Interface mutations in a nanobody against a Rhabditida Lactamase_B domain-containing protein

An isoleucine on a β-strand, set among valine, leucine and methionine side chains, marked the site studied on a Lactamase_B domain-containing protein from Rhabditida. The binder was a nanobody (VHH). All structures and binding outcomes below were computed predictions, not measurements.

Target sequence, possibly a single domain of the protein: MRAARIYRPYRKLSPHIEVWKTPGHTQHDLSVLVHDVASYGTMAIVGDLIPSEALISEKRDALDEESVWDSAIKRQNANLIICMADWIVPGHGQPFRVLPHYRQKAGCTRLLAQRHNAVKI

Starting nanobody: QVQLQESGGGLVQAGGSLRLSCAASGTFDSSLYSGWYRQAPGKQREWVAGILHIGVTFYADFVKGRFTISRDNAKNTVFLQMNSLKPEDTAVYYCNRIIIRGGSLEVPWGKGTQVTVSS

Structure prediction before any mutation:
């Protein structure tokens, strides 16, 4: 049930704008994907799901691990966003481009295969 | 709790202009997106325009340069300038935002303002 829900957006606000449920930092976190942004491609607005680029590039969540709702779910949802976005607007700091290295570390080939549309919610 | 209030609607002849406003009140940490939507009787609500906090704007294809979304962050207000209005633009216009409040994203909506374009 829970895994099937995270394979699809919660709500589409426009042809370009999707709201996703991405719990982890809290039980109720949302993220927004904005598609077809000129010069950016797909931008993901994630709040404290991904507080900064440093947490992706260094693979450290030391400051957030003890204060989050579920660190494993947070990591899974952050990795899903990394695999879907070209740019990320983090909770803190400047928007940053998703480098191929970040997608490799997130395991996007396996992650996207695991999240295909095999199950209906 | 964040509340949004649209204003600036009314009756206008085809070819005319209107400027809609969407004022936000309440407390939130940041505002990441503001959008305008419209719904004509018997139709689904459709997206019109949007603006991201980084300043990037988007428009539905039917806008074709006639509408401009803008904002005044000091007044916590988003605008929709509508020019060259057509009868098919007649609808209730709604605004929304994507905000962060208490570390979480929320999507509040306004109650709408009527725009009527006569031929």
């Amino acid at each position: 049930m829970r895994a099937a829900r995270i394979y699809r957006p919660y709500r589409k606000l426009s042809p370009h704008i999707e709201v996703w449920k991405t719990p982890g930092h809290t039980q109720h976190d949302l993220s927004v994907l904005v598609h077809d942004v000129a010069s950016y491609g797909t931008m993901a607005i994630v709040g404290d799901l991904i507080p900064s680029e440093a947490l992706i590039s260094e693979k450290r969540d030391a400051l957030d691990e003890e204060s989050v709702w579920d660190s494993a779910i947070k990591r899974q949802n952050a990795n899903l966003i990394i695999c879907m976005a070209d740019w990320i607007v983090p909770g803190h700091g400047q928007p940053f481009r998703v480098l191929p290295h970040y997608r490799q570390k997130a395991g996007c080939t396996r992650l996207l295969a695991q999240r295909h549309n095999a199950v209906k919610i | 709790q964040v509340q949004l209030q649209e204003s600036g609607g009314g009756l206008v002849q085809a070819g005319g202009s209107l400027r809609l406003s969407c004022a936000a009140s309440g407390t939130f940490d940041s505002s990441l997106y503001s959008g305008w939507y419209r719904q004509a009787p018997g139709k689904q609500r459709e997206w019109v325009a949007g603006i991201l906090h980084i300043g990037v704007t988007f428009y539905a294809d039917f806008v074709k340069g006639r509408f401009t979304i803008s904002r005044d962050n000091a007044k916590n207000t988003v605008f929709l300038q509508m020019n060259s209005l057509k009868p098919e633009d007649t609808a209730v216009y709604y605004c929304n935002r994507i905000i962060i409040r208490g570390g979480s994203l929320e999507v509040p909506w306004g109650k709408g303002t009527q725009v009527t374009v006569s031929s």

Residues were numbered sequentially along each chain, not by an antibody scheme. All mutations were in the nanobody, and each variant was built on and compared with the best design so far, called the template.

In the starting model, CDR1 residues L32 and Y33 rested on target I45 and I17, respectively. In CDR2, L52, V56 and F58 together covered target V34 and V37, while H53 met target V89 and I54 met target M43. CDR3 residues I98, L105 and V107 lay across target L13 and L30 to V32, and framework W47 lay against target S14 to H16.

The variant Y33→W/S34→A/I54→S/I98→L underperformed the starting design in silico by a wide margin. It could not be placed reliably on the target, so its contacts were unknown. S34 had made no stable contact, whereas Y33, I54 and I98 had covered target I17, M43, L13 and V32. Putting a small polar serine beside the methionine was one plausible cost, but the four mutations could not be separated.

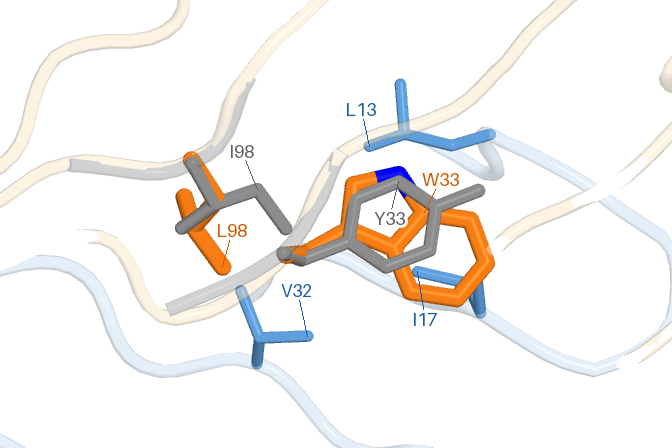
I98→L and Y33→W are overlaid on the template pose near target L13, I17 and V32, with old side chains in gray, new ones in orange and target residues in blue. Only one of the repeated predictions is pictured each time, with dashes for its possible hydrogen bonds; only those that persist from model to model count as bonds in the text.

G103→K, in CDR3, was expected to reduce affinity. The glycine had no consistent partner on the target, and the lysine variant gave no dependable pose, so contacts did not explain the loss. Glycine permits backbone angles that other residues resist, and the loop may have needed that freedom.

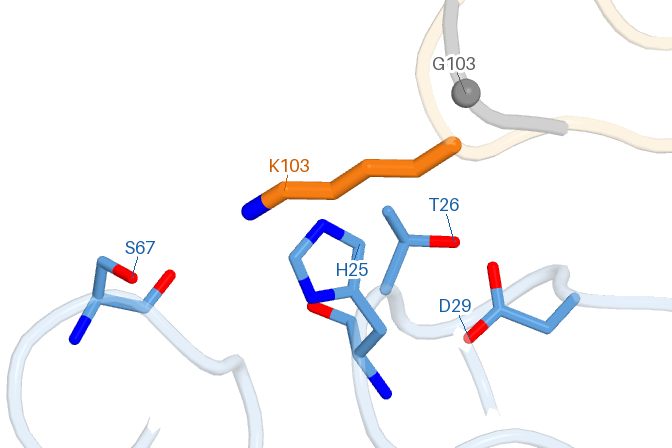
G103→K is overlaid on the template pose near target H25, T26, D29 and S67.

With I54→S/G103→M, a large reduction in affinity was expected. No binding mode was predicted with confidence. The variant removed both the hydrophobic side chain that had met target M43 and the flexible CDR3 glycine, and either change could have contributed.

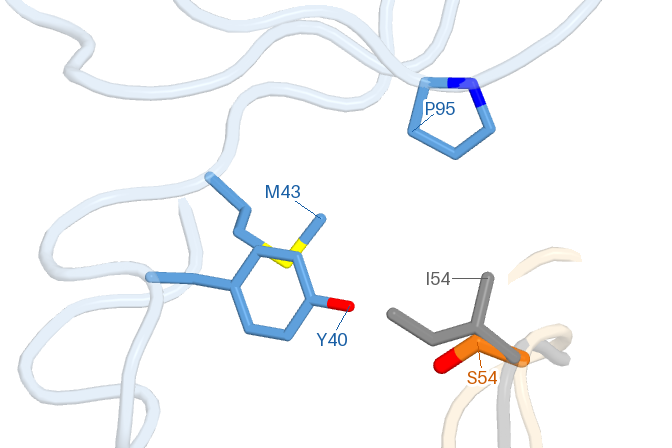
I54→S is overlaid on the template pose beside target Y40, M43 and P95.

The single mutation I54→V underperformed in silico. Valine kept the branched, nonpolar character of isoleucine but was one carbon shorter, and it lay against target P95 in place of M43. The longer side chain appeared to fit this part of the surface better.

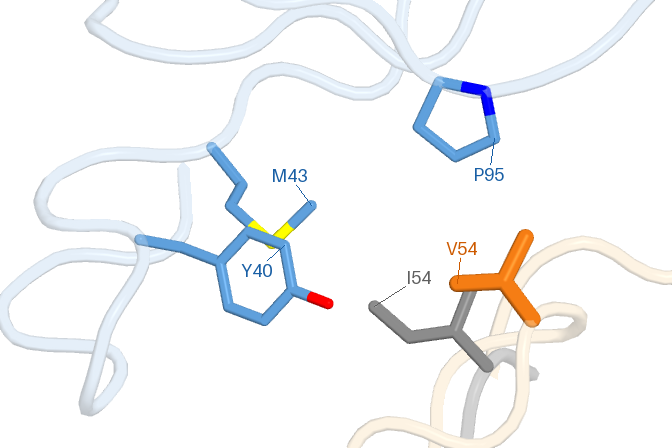
I54→V is shown with target Y40, M43 and P95.

F58→G/I98→V was expected to reduce affinity sharply. F58 had covered target V34 and V37, and I98 had bridged target L13 and V32, but the variant's placement was uncertain. Deleting an aromatic ring and shortening an aliphatic side chain probably left too little nonpolar surface to bury against these residues.

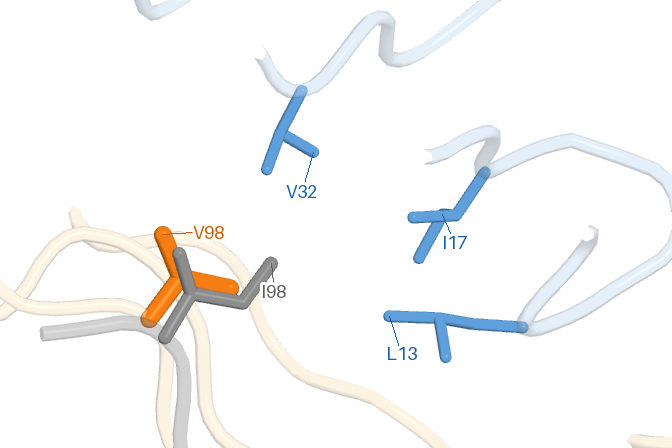
I98→V is shown with target L13, I17 and V32.

L32→W, in CDR1, outperformed the starting design in silico and became the template. Leucine had touched only target I45, whereas tryptophan spread over V32, I45 and G47. The gain came even though binder H53 left target V89 and binder I54 left target M43. The broad indole ring probably covered the hydrophobic strands more fully than leucine could.

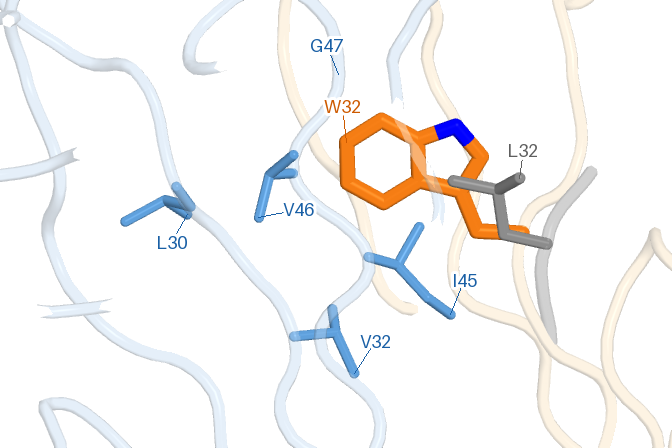
L32→W is shown with target L30, V32, I45, V46 and G47.

Against this template, Y33→D/F58→I/I98→M/L105→I underperformed in silico. The nanobody shifted, and D33 only grazed target I45, where tyrosine had rested on I17. Position 58 exchanged target I17, V34 and V37 for H16, M98 kept target V32 but lost L13, and I105 stayed on target L30. Binder W32 also lost target V32 and G47. Replacing two aromatic rings, one with a charged group, may have loosened the fit to the nonpolar surface.

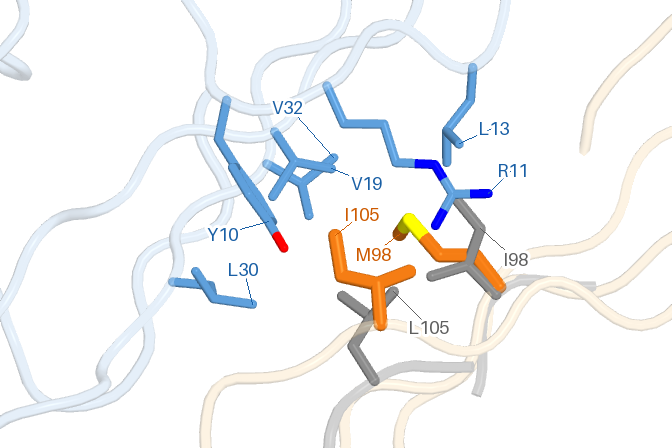
L105→I and I98→M are shown near target L13, V19, L30 and V32, with the old binder overlaid on the new pose.

For Y33→G/L52→R/I98→F/L105→I, affinity was expected to fall greatly. The replaced side chains had all lain on hydrophobic residues, with L52 on target M43 and I45 in this template. The variant had no reliable pose. Loss of the ring at 33, a long charged side chain at 52 and extra bulk at 98 were all possible causes.

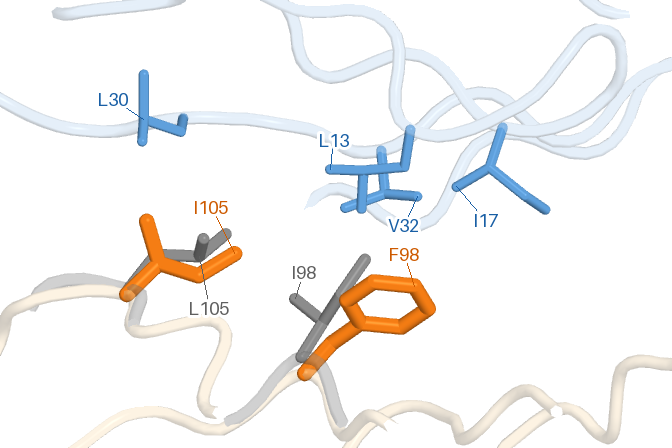
L105→I and I98→F are overlaid on the template pose near target L13, I17, L30 and V32.

Y33→I/V56→R/F58→R/L105→F underperformed heavily in silico and gave no well-defined complex. In the template, V56 had met target Y40 and F58 had covered target I17, V34 and V37, while Y33 and L105 had met target I17 and L30. Two arginines would probably have been costly to bury there, although the other mutations might have shared responsibility.

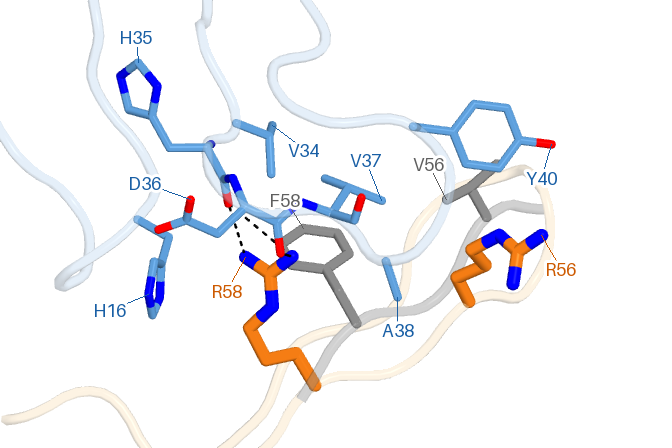
F58→R and V56→R are shown with target H16, V34, D36, V37 and Y40.

Y33→W/L105→V was expected to enhance affinity substantially, and both mutations were carried forward. W33 stayed on target I17, and as the nanobody repositioned, V105 reached target I45 and V46 in addition to L30. Binder W32 traded target V32 and G47 for V89 and P95, and framework Y37 gained target L13. A larger ring in CDR1 with a shorter side chain in CDR3 may have let the binder seat more closely, but neither mutation was tested alone.

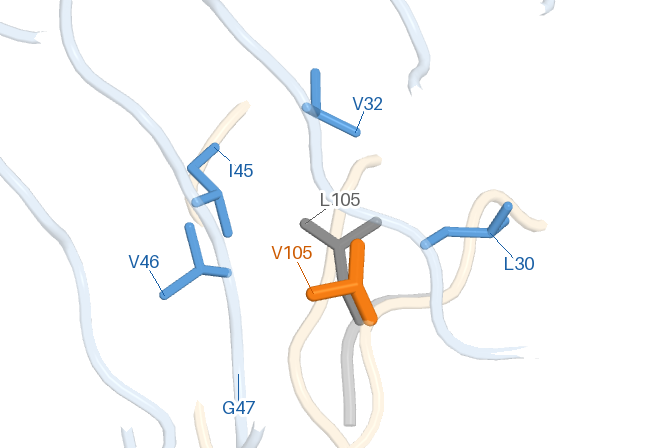
L105→V is shown near target L30, V32, I45 and V46, with the old binder overlaid on the new pose.

The variant W32→L/W33→Y/I98→L/V105→L fell far short of the new template in silico. It amounted to the starting sequence with leucine at 98, and the pose moved again. L32 merely brushed target V32, where tryptophan had covered I45, V89 and P95. Y33 kept target I17, but L105 retained only target L30. L98 gained target L13 and V19 while losing I45. The result was consistent with the joint value of W32, W33 and V105.

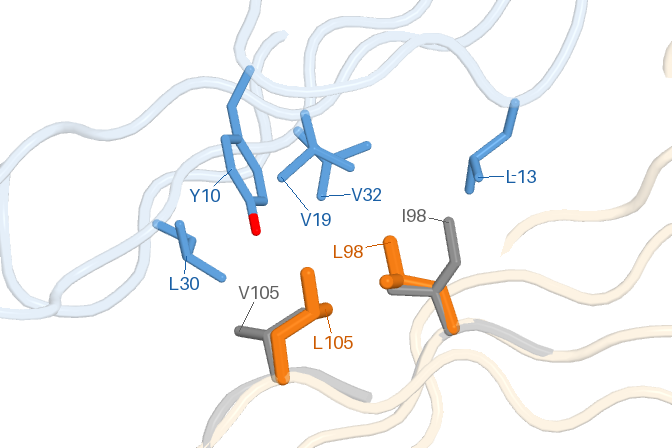
V105→L and I98→L are shown near target L13, V19, L30 and V32, with the old binder overlaid on the new pose.

H53→F, in CDR2, performed on a par with the template in silico and was not adopted. Histidine had made no lasting contact, and phenylalanine reached target M43 and P95. Added hydrophobic contact was therefore not enough by itself to raise predicted affinity.

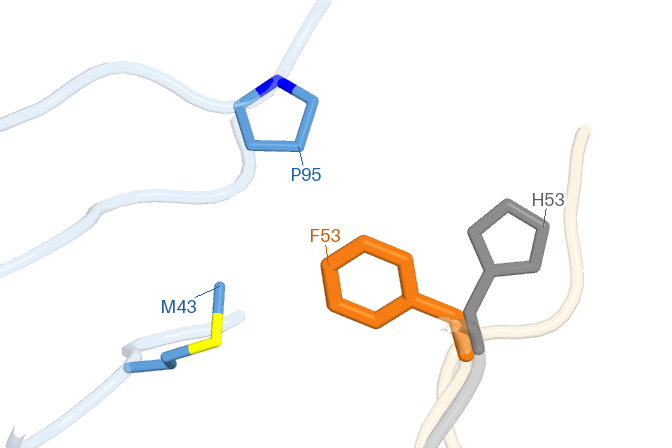
H53→F is shown with target M43 and P95.

W33→K/I54→Y/I98→W/G103→H was expected to reduce affinity severely, and its orientation on the target remained unresolved. In the template, W33 had lain on target I17, I54 on target Y40, and I98 on target V32 and I45. G103 had formed a backbone-to-backbone hydrogen bond with target D48. A charge at 33, crowding at 98 or loss of the glycine could each have disrupted this arrangement.

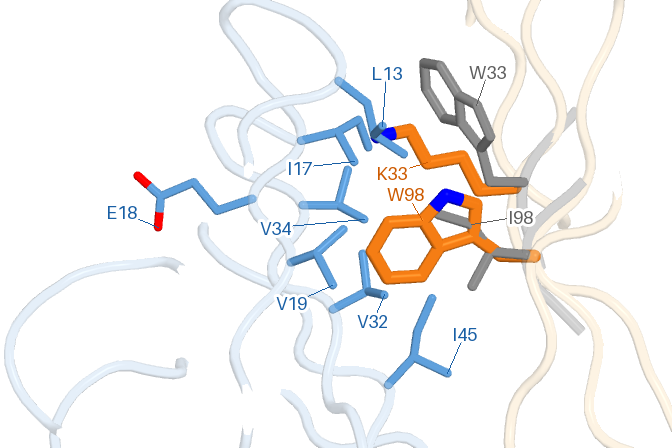
I98→W and W33→K are overlaid on the template pose near target L13, I17, V32, V34 and I45.

S34→A/L52→D/H53→F/F58→Y outperformed the template in silico and replaced it. F58 had lain against target H16, D36 and V37, whereas Y58, with its added hydroxyl, hydrogen-bonded to the backbone of target A38. F53 settled on target Y40 and M43, and binder W33 gained target V34. D52 only skimmed target V37, where leucine had covered V34 and V37, and position 34 still had no stable contact. Binder W47, I54 and V56 lost target P15, Y40 and V37, respectively. Because H53→F alone had been neutral, the gain apparently required at least one other mutation, possibly through the new hydrogen bond.

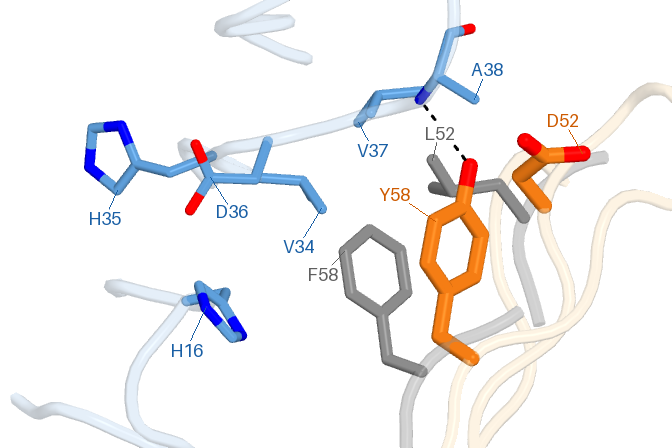
F58→Y and L52→D are shown with target H16, V34, D36, V37 and A38.

In this background, F53→L was expected to reduce affinity. Leucine kept target M43 but lost Y40, and new contacts from binder W47 to target P15 and binder I98 to target I17 did not compensate. The phenyl ring probably mattered once it could span both the tyrosine and the methionine, which it had not done when introduced alone.

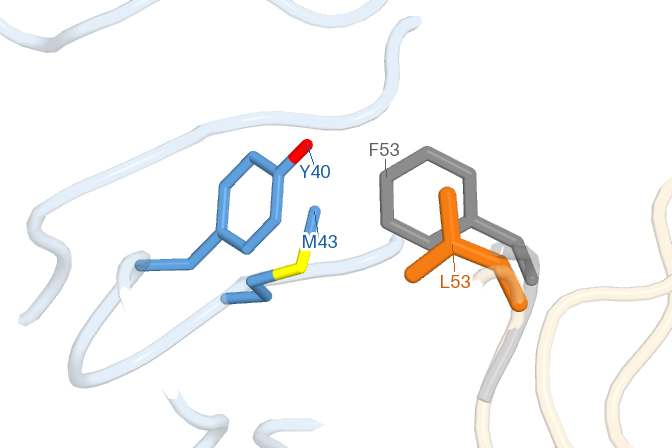
F53→L is shown with target Y40 and M43.

Y58→V/G103→P underperformed in silico. Valine touched target H16 and lost the hydrogen bond to A38. Proline preserved the backbone hydrogen bond with target D48 and also lay against that residue, while framework W109 lost target L13. Removal of the tyrosine was a likely cost, although stiffening of CDR3 could not be excluded.

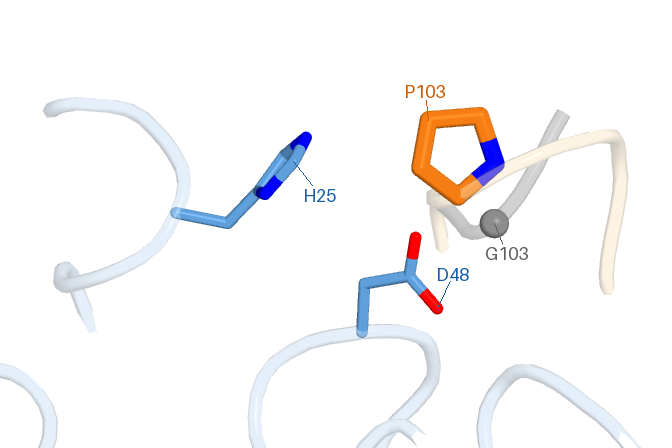
G103→P is shown with target H25 and D48.

The best design overall carried L32→W/Y33→W/S34→A/L52→D/H53→F/F58→Y/L105→V. It far outperformed the starting nanobody in silico, and its interface was predicted with confidence.

Final nanobody: QVQLQESGGGLVQAGGSLRLSCAASGTFDSSWWAGWYRQAPGKQREWVAGIDFIGVTYYADFVKGRFTISRDNAKNTVFLQMNSLKPEDTAVYYCNRIIIRGGSVEVPWGKGTQVTVSS

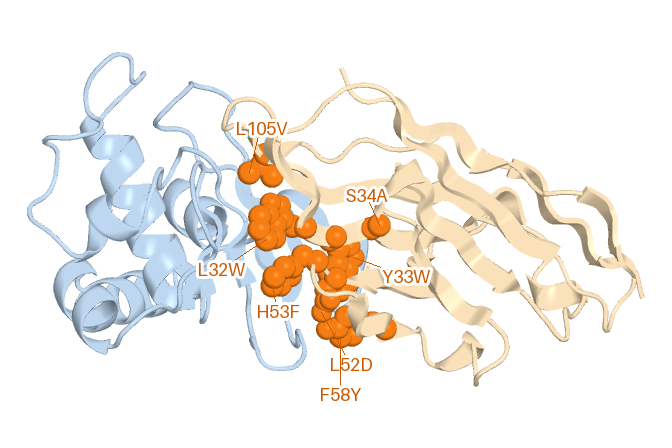
The whole final complex is shown with the target in pale blue, the binder in pale orange and side chains that differ from the start as orange spheres.

Taken together, the predictions favored a binder that covered the target's hydrophobic strands with large aromatic side chains from CDR1 and branched aliphatic ones from CDR3. Tryptophan at 32, finally on target I45, V89 and P95, had the clearest individual support. W33 on target I17 and V34 and V105 on target I45 and V46 were favored as a pair. Binder I98 and I100 also converged on target I45, and framework Y37 and W109 covered target L13. Toward the target's loops, the models preferred F53 across target Y40 and M43, a tyrosine at 58 bonded to the backbone of target A38, and glycine at 103 beside target D48.

The predictions argued against shortening I54 or F53 and against replacing G103. Variants that removed the ring at 33 or 58, or replaced I98, also fared worse, although these changes were only tested in combinations. Charged residues aimed at the nonpolar surface generally accompanied losses in predicted affinity, and the one that was retained, D52, made almost no contact with the target.